The target was thioredoxin from Eubacteriales, with the sequence: MKLSSKEQFDALLAGNKPVVVDFFATWCGPCKMFAPTFEAAAEKHDDIEFLKVDVDEFEDLAVSLGISYVPTIMLFKGGEKIDYFVGPKKEEDFEAFLKQAL

The starting binder was a 125-residue nanobody, with the sequence: QVQLQESGGGLVQPGGSLRLSCAASGLTFSLYNMGWFRQAPGKEREFVAMINWVDGSTDYADSVKGRFTISRDNGKNTVYLQMDSLKPEDTAVYYCAAARFVPYEDGKYVGFDSWGQGTQVTVSS

A model of the two together, with the target as the first chain:
């Protein structure tokens, strides 16, 4: 799901599920490479909220979270960042990353 | 409009040192990733060094690790490249680059927005 407001971001983080966020830009080649892997995992994991944030639409949010590279994938649990990585990952590595929140 | 101006290039003997500077204007410098790239005659431009704005962490091309040091002075809107133990294969035009968000893939930093005009570094006996 693509983020539409800062309030939506805050509400998702306050919810009961872990949240994984793909910070991306529409002009970013590596972001496009990772997108299918992110979206496929979203179809498998009903117990995780999958969120996409366009850094150009949400510049202030991205800056406040220290985003300087795209794609940056951040994992939140209980409203707190618990891990992140930068750049595309293969499906098996992304699944291992997600297990940290389960 | 972002403007980047390199300086400090020149002719140096193998084993020598140079310090490049890149003065930046037209941007909120403290919120930009800064990098150095180089291009030798007949070759593609290649990554040399990067310093990110978040925590000042750095990364280097394997060919320059241990010899080159990138640093920044946010008070002067300037990024530096200290080049020690210079070799003839370091001969190139060196470019300063800036971007707020940098696409990253497997050790490659691509898609910098702004570029300087370059400064020549020549390492020769």
């Amino acid at each position: 799901m693509k983020l539409s407001s800062k309030e939506q971001f805050d509400a998702l983080l306050a919810g009961n599920k872990p949240v994984v966020v793909d910070f991306f830009a529409t002009w970013c080649g590596p972001c496009k490479m990772f997108a299918p892997t992110f979206e496929a995992a979203a179809e498998k994991h009903d117990d995780i909220e999958f969120l996409k944030v366009d850094v150009d639409e949400f510049e202030d949010l991205a800056v406040s979270l220290g985003i300087s590279y795209v794609p940056t994938i951040m994992l939140f649990k209980g409203g707190e960042k618990i891990d992140y990585f930068v750049g595309p990952k293969k499906e098996e590595d992304f699944e291992a990353f997600l297990k940290q929140a389960l | 409009q972002v403007q980047l101006q390199e300086s400090g290039g020149g002719l140096v003997q193998p084993g020598g040192s140079l310090r490049l500077s890149c003065a930046a204007s037209g941007l909120t410098f403290s919120l930009y990733n800064m990098g150095w790239f180089r291009q030798a005659p007949g070759k593609e431009r290649e990554f040399v060094a990067m310093i990110n704005w978040v925590d000042g962490s750095t990364d280097y091309a394997d060919s320059v690790k241990g010899r080159f040091t990138i640093s920044r002075d946010n008070g002067k809107n300037t990024v530096y490249l200290q080049m020690d133990s210079l070799k003839p294969e370091d001969t190139a035009v060196y470019y300063c680059a800036a971007a707020r968000f940098v696409p990253y893939e497997d050790g490659k930093y691509v898609g910098f927005d702004s570029w300087g005009q370059g400064t020549q570094v020549t390492v020769s006996s």

The site comprised the target's loop residues W27, C28, V55, D56, G66 to V70 and P88, together with its helical residues P30, M33, E59, A62 and V63. Numbering runs sequentially along each chain and follows no antibody scheme. All structures and binding outcomes described here were computed, not measured.

In the starting design, CDR3 residues V102 and Y104 paired their backbone with the target's, V102 at S68 and V70 and Y104 at V70. The binder's F101 lay against a mostly hydrophobic patch around target V55 and I67, its P103 covered target W27, C28, P30 and V70, and its R100 formed a salt bridge with target E59. CDR1 and CDR2 added contacts between target V63 and Y69. Each step mutated the current lead, the best design up to that point, and was compared with it.

The first step combined F101P and Y109Q in CDR3 and ranked far worse. F101 had rested against target V55, E59, A62, I67 and V70, and Y109 against target Y69. The mutant could not be placed reliably on the target. Both mutations removed an aromatic ring, and proline also restricts the backbone, but their effects could not be separated.

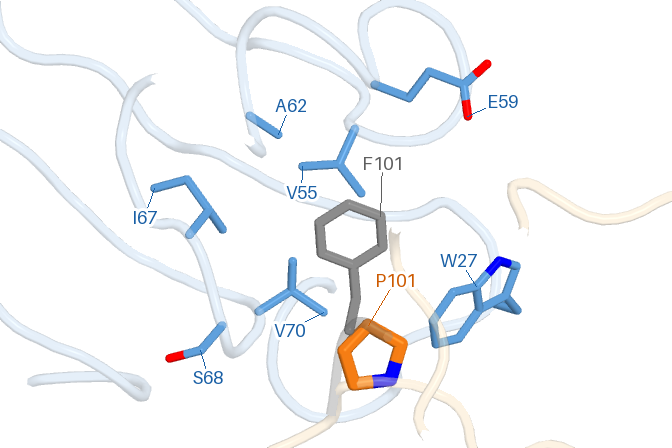
F101P beside target V55, E59, A62, I67 and V70, with the old side chain in gray, the new one in orange and target residues in blue. The close-ups each come from a single predicted structure, whose polar contacts are dashed; the discussion ignores those that don't recur across predictions.

V102P, also in CDR3, ranked worse. The valine had touched target Y69 while its backbone hydrogen-bonded to target S68 and V70, whereas the proline variant gave no dependable binding geometry. Proline lacks an amide hydrogen, so it probably could not sustain this backbone pairing.

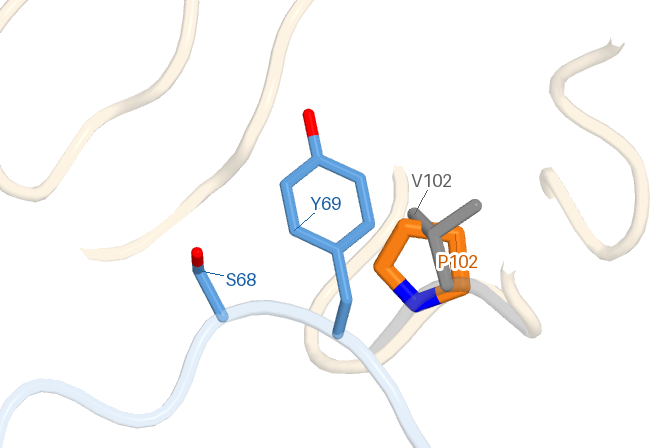
V102P with target S68 and Y69.

The CDR1 mutation L31A left the ranking about the same and was not kept. Leucine had only grazed target V63, and alanine made no persistent contact, which suggested that there had been little to lose at this edge of the site.

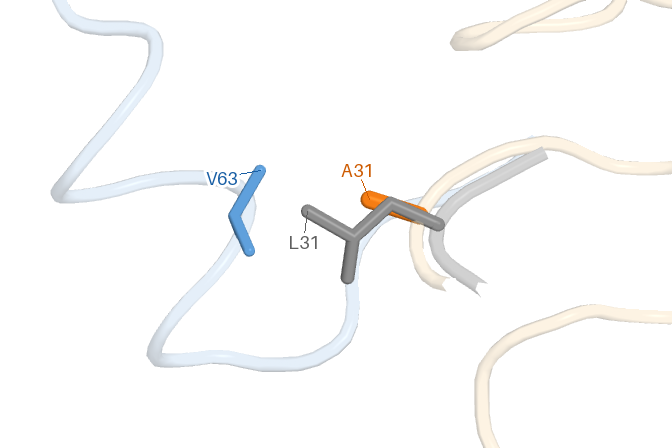
L31A next to target V63.

With E105Y in CDR3, the design ranked better and became the current lead. Tyrosine lay against the same target residues as glutamate had: P30, M33 and P88. These side chains are nonpolar, so an aromatic ring plausibly suited them better than a carboxylate, which is costly to withdraw from water without a polar partner.

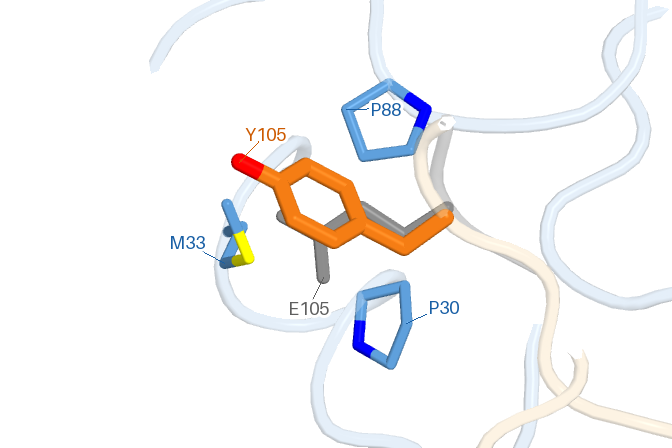
E105Y among target P30, M33 and P88.

The CDR2 pair N52R and W53M ranked worse. N52 had hydrogen-bonded to target S68 and Y69; arginine kept the bond to S68 and reached the backbone of target G66, but left Y69. Methionine made no lasting contact where tryptophan had covered target V63 and S68, and binder N33 lost its bond to the S68 backbone. The new polar contact apparently did not offset these losses, although either mutation could have been responsible.

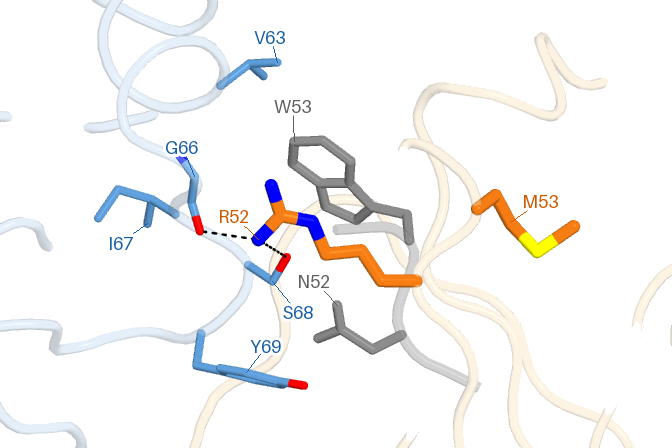
N52R and W53M with target V63, G66, S68 and Y69.

Introducing M50Y and W53Y together in CDR2 also gave a design that ranked worse. Y50 retained methionine's contact with target Y69 and added a hydrogen bond to it. Y53 stayed on target S68 and bonded to the backbone of I67, but gave up V63, while binder V102 ceased to pack against target Y69. Additional hydrogen bonds thus did not ensure an improvement, perhaps because nonpolar contact was sacrificed.

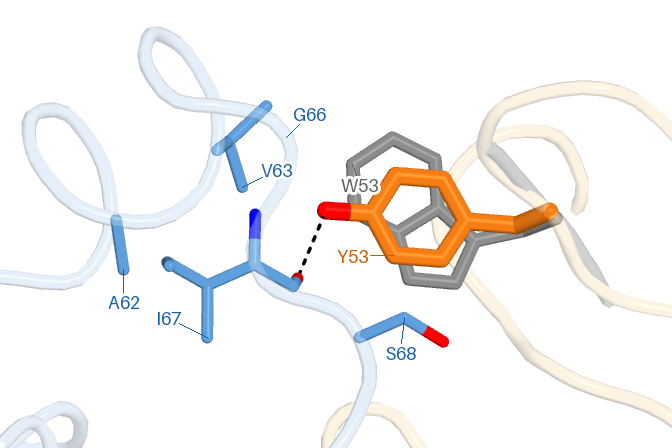
W53Y near target V63, I67 and S68.

L31Q in CDR1 with V110I in CDR3 ranked about level with the current lead, which was retained. In that design L31 lay against target V63, and glutamine did likewise. Isoleucine only brushed target P30, where valine had made fuller contact. Both positions appeared tolerant of substitution.

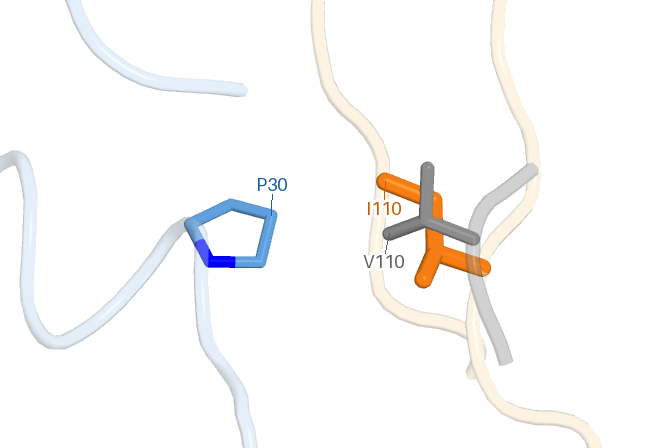
V110I beside target P30.

The CDR3 combination of F101N and Y104F ranked far worse. F101 had contacted target V55, A62, I67 and V70, while Y104 had touched target Y69 and V86 and paired with the backbone of V70. No trustworthy complex emerged for the mutant. Placing a small amide on a hydrophobic patch was chemically more drastic than removing a hydroxyl, but this step did not isolate either change.

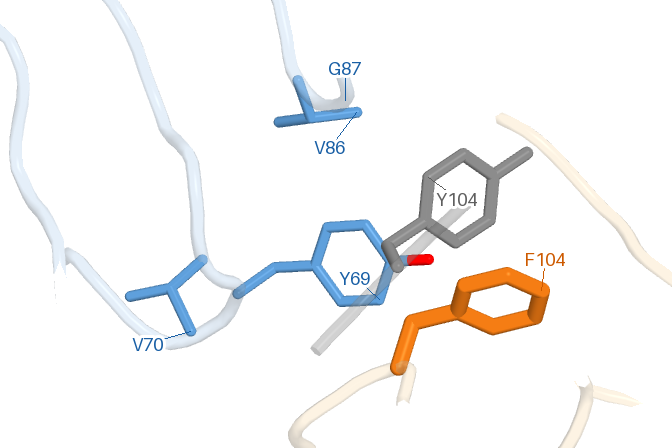
Y104F with target Y69, V70, V86 and G87.

V110S alone made no appreciable difference to the ranking and was set aside. The valine's contact with target P30 disappeared and serine formed no stable replacement, implying that this contact contributed little to predicted binding.

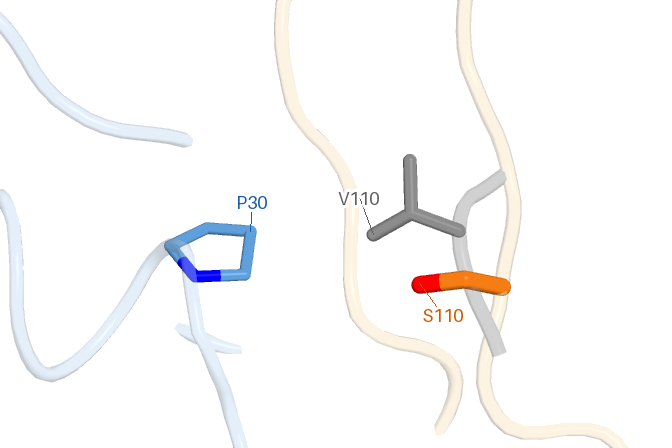
V110S and target P30.

P103M, in the middle of CDR3, ranked better and was carried forward. Proline had contacted target W27, C28, P30 and V70, of which methionine kept W27 and P30. Elsewhere, binder W53 gained target G66, binder R100 formed a salt bridge with target D60, and binder F101 exchanged target V70 for V63. Hydrogen bonds from binder N33 to target S68 and from binder N52 to target Y69 were lost. Releasing the proline constraint may have let the loop settle differently, but these mixed changes offered no clear explanation.

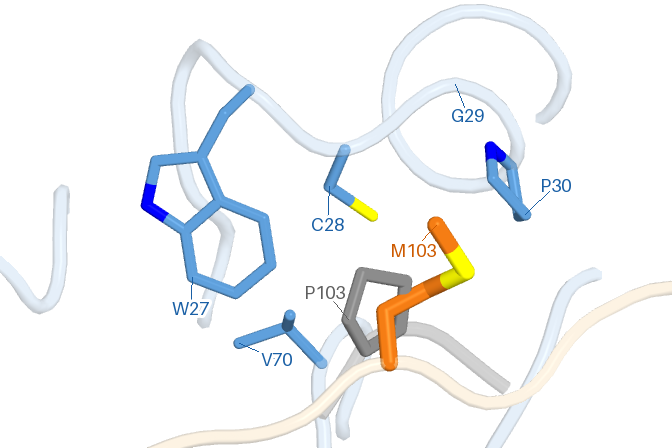
P103M against target W27, C28, P30 and V70.

M103I together with V110S ranked better again, and both entered the current lead. Isoleucine held target W27 and P30 and recovered C28, while serine gave up the contact V110 had by then made with target W27. The hydrogen bonds lost by binder N33 and N52 returned. Binder R100 lost its salt bridge to target D60 but packed against E59, and binder F101 left target V63. Because V110S had been neutral in an earlier background, the fit of the branched isoleucine was the likelier source of the gain.

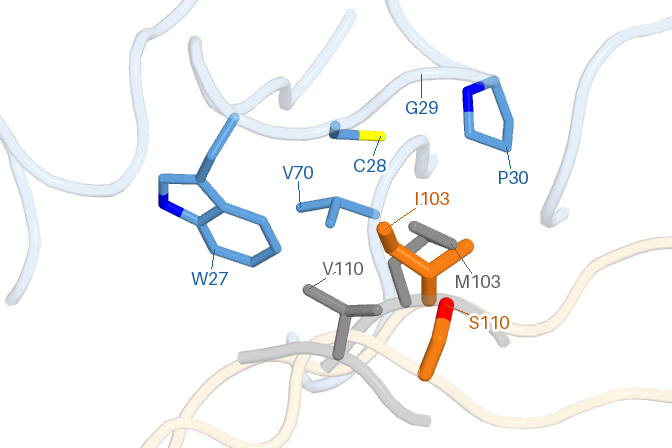
M103I and V110S with target W27, C28 and P30.

A design carrying N33L in CDR1 and V102A in CDR3 ranked worse. Leucine lay against target S68 and Y69 but could not reproduce asparagine's hydrogen bond to the S68 backbone, and binder N52 lost its bond to target Y69. Alanine preserved valine's backbone pairing and its contact with target Y69. The lost polar contacts were a possible cause, though the smaller side chain at 102 could also have mattered.

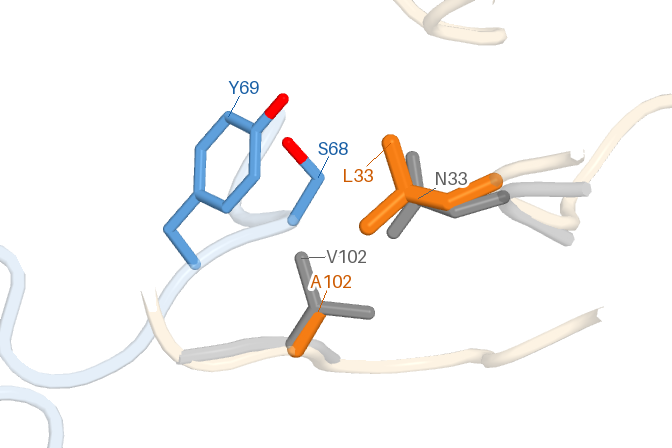
N33L and V102A beside target S68 and Y69.

The adjacent mutations F101Y and V102M ranked better and were both adopted. Like phenylalanine, Y101 contacted target W27, V55, A62, I67 and S68, but it reached V70 in place of E59. M102 maintained the backbone pairing and the contact with target Y69. That tyrosine lost its packing with binder M50 and its hydrogen bond with binder N52, and binder R100 no longer packed against target E59. The larger side chains may have filled the site more closely, but neither could be credited individually.

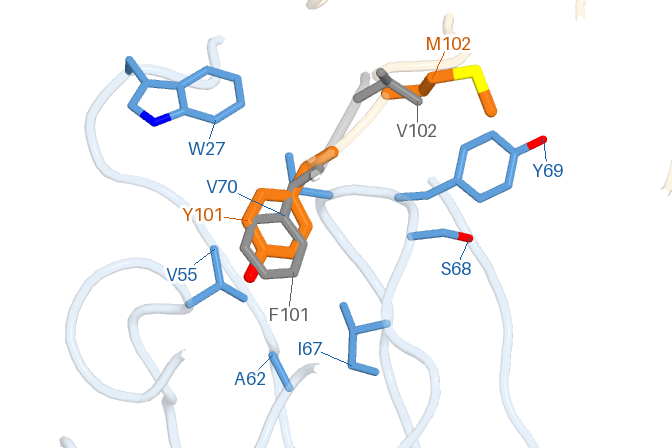
F101Y and V102M among target W27, V55, I67, Y69 and V70.

I103W ranked far worse. Tryptophan retained isoleucine's contacts with target W27, C28 and P30 and even added V70, but binder Y104 came away from target Y69 and binder Y105 from target P88. The bulky indole seemed to be accommodated at the expense of its neighbours in the loop.

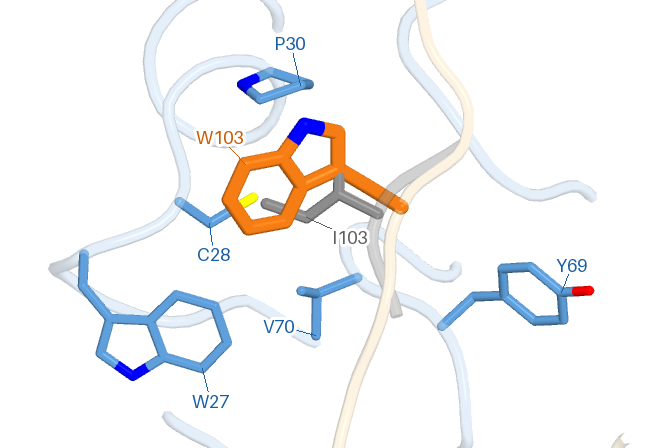
I103W with target W27, C28, P30, Y69 and V70.

After Y101R, the design ranked worse. Arginine formed a salt bridge with target E59 and a hydrogen bond to the backbone of I67, and binder R100 regained its packing against E59. On the target, R101 kept V55, I67, S68 and V70 and added Y69, but lost W27 and A62. This largely nonpolar patch appeared to prefer a ring to a flexible charged chain, even when the charge found a partner.

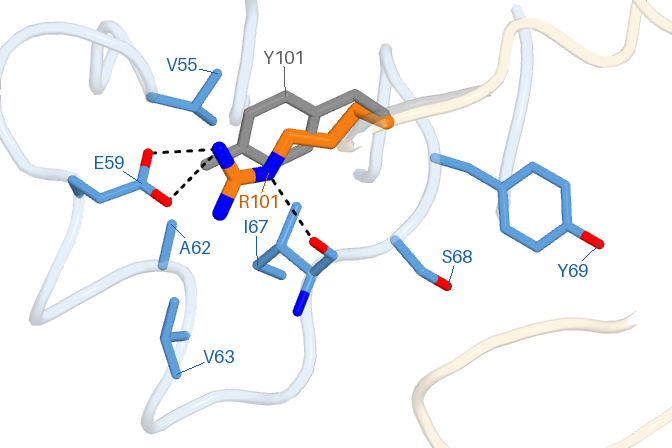
Y101R near target V55, E59, A62 and I67.

The truncation I103A ranked far worse. Alanine reached only target P30, leaving W27 and C28, and binder Y104 again lost target Y69. Taken with the tryptophan result, this pointed to a preferred size at position 103, large enough to cover the surface without disturbing the loop.

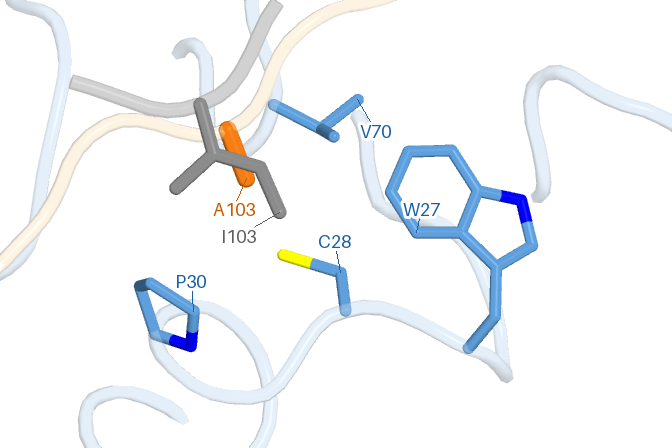
I103A beside target W27, C28, P30 and V70.

N33I combined with Y101N likewise ranked far worse. In the current lead, binder N33 bonded to the backbone of target S68, and Y101 spanned the patch around target W27, V55 and I67. The mutant's position on the target was too uncertain to assign contacts. Removing the polar group at 33, the ring at 101, or both could have accounted for the result.

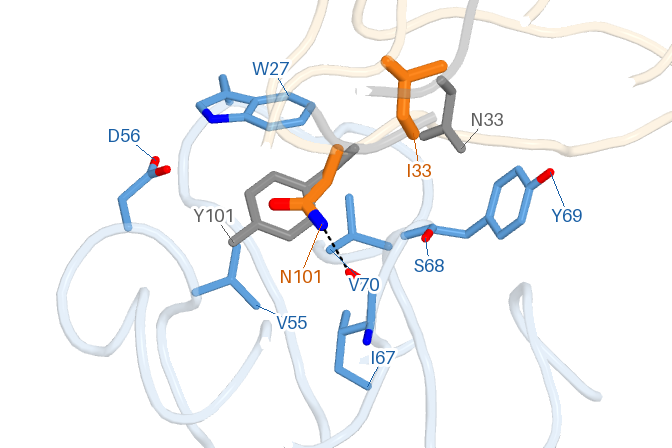
Y101N and N33I with target W27, V55, I67 and S68.

Pairing Y101I with Y105M produced a design that ranked worse. Isoleucine, like arginine, lost target W27 and A62 and gained Y69, while methionine retained target P30, M33 and P88. Binder N52 re-engaged target Y69, and binder R100 took over from W53 on target V63. Hydrophobic character alone seemed insufficient to replace the rings, although the cost could not be assigned to one position.

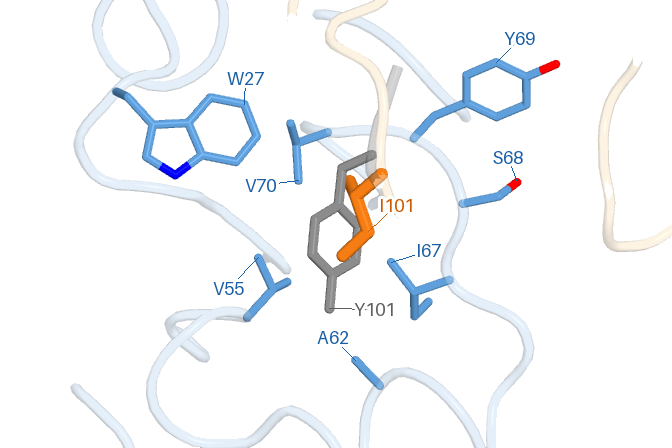
Y101I among target W27, V55, A62, I67 and Y69.

The best design overall carried F101Y, V102M, P103I, E105Y and V110S, all in CDR3. It ranked far better than the starting nanobody, and its interface was predicted with confidence.

Its sequence was: QVQLQESGGGLVQPGGSLRLSCAASGLTFSLYNMGWFRQAPGKEREFVAMINWVDGSTDYADSVKGRFTISRDNGKNTVYLQMDSLKPEDTAVYYCAAARYMIYYDGKYSGFDSWGQGTQVTVSS

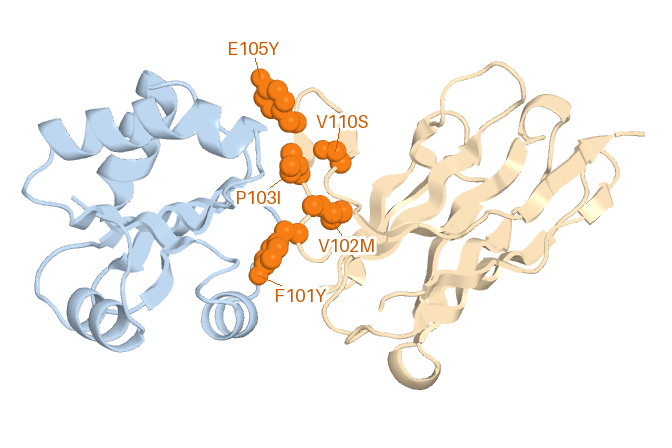
The final complex, with the target in pale blue, the binder in pale orange and the side chains that differ from the start as orange spheres.

Taken together, the predictions favored an interface carried by binder positions 101 to 105. At 101 they favored an aromatic ring, in the end a tyrosine against target W27, V55, A62, I67, S68 and V70. At 102 they favored a residue able to pair its backbone with target S68 and V70, as valine and methionine did. Position 103 was best served by a medium-sized hydrophobic side chain such as isoleucine over target W27, C28 and P30, and position 105 by tyrosine on target P30, M33 and P88. Binder Y104 remained against target Y69 but was never varied alone.

Around this core, the predictions favored keeping binder N33 and N52 as polar partners for target S68, and binder W53 over target V63, G66 and S68, although the evidence came from paired mutations. Binder positions 31 and 110 tolerated the substitutions tried. For predicted binding, the changes to avoid were proline at 102, very small or very bulky residues at 103, and loss of the ring at 101, even in exchange for a salt bridge.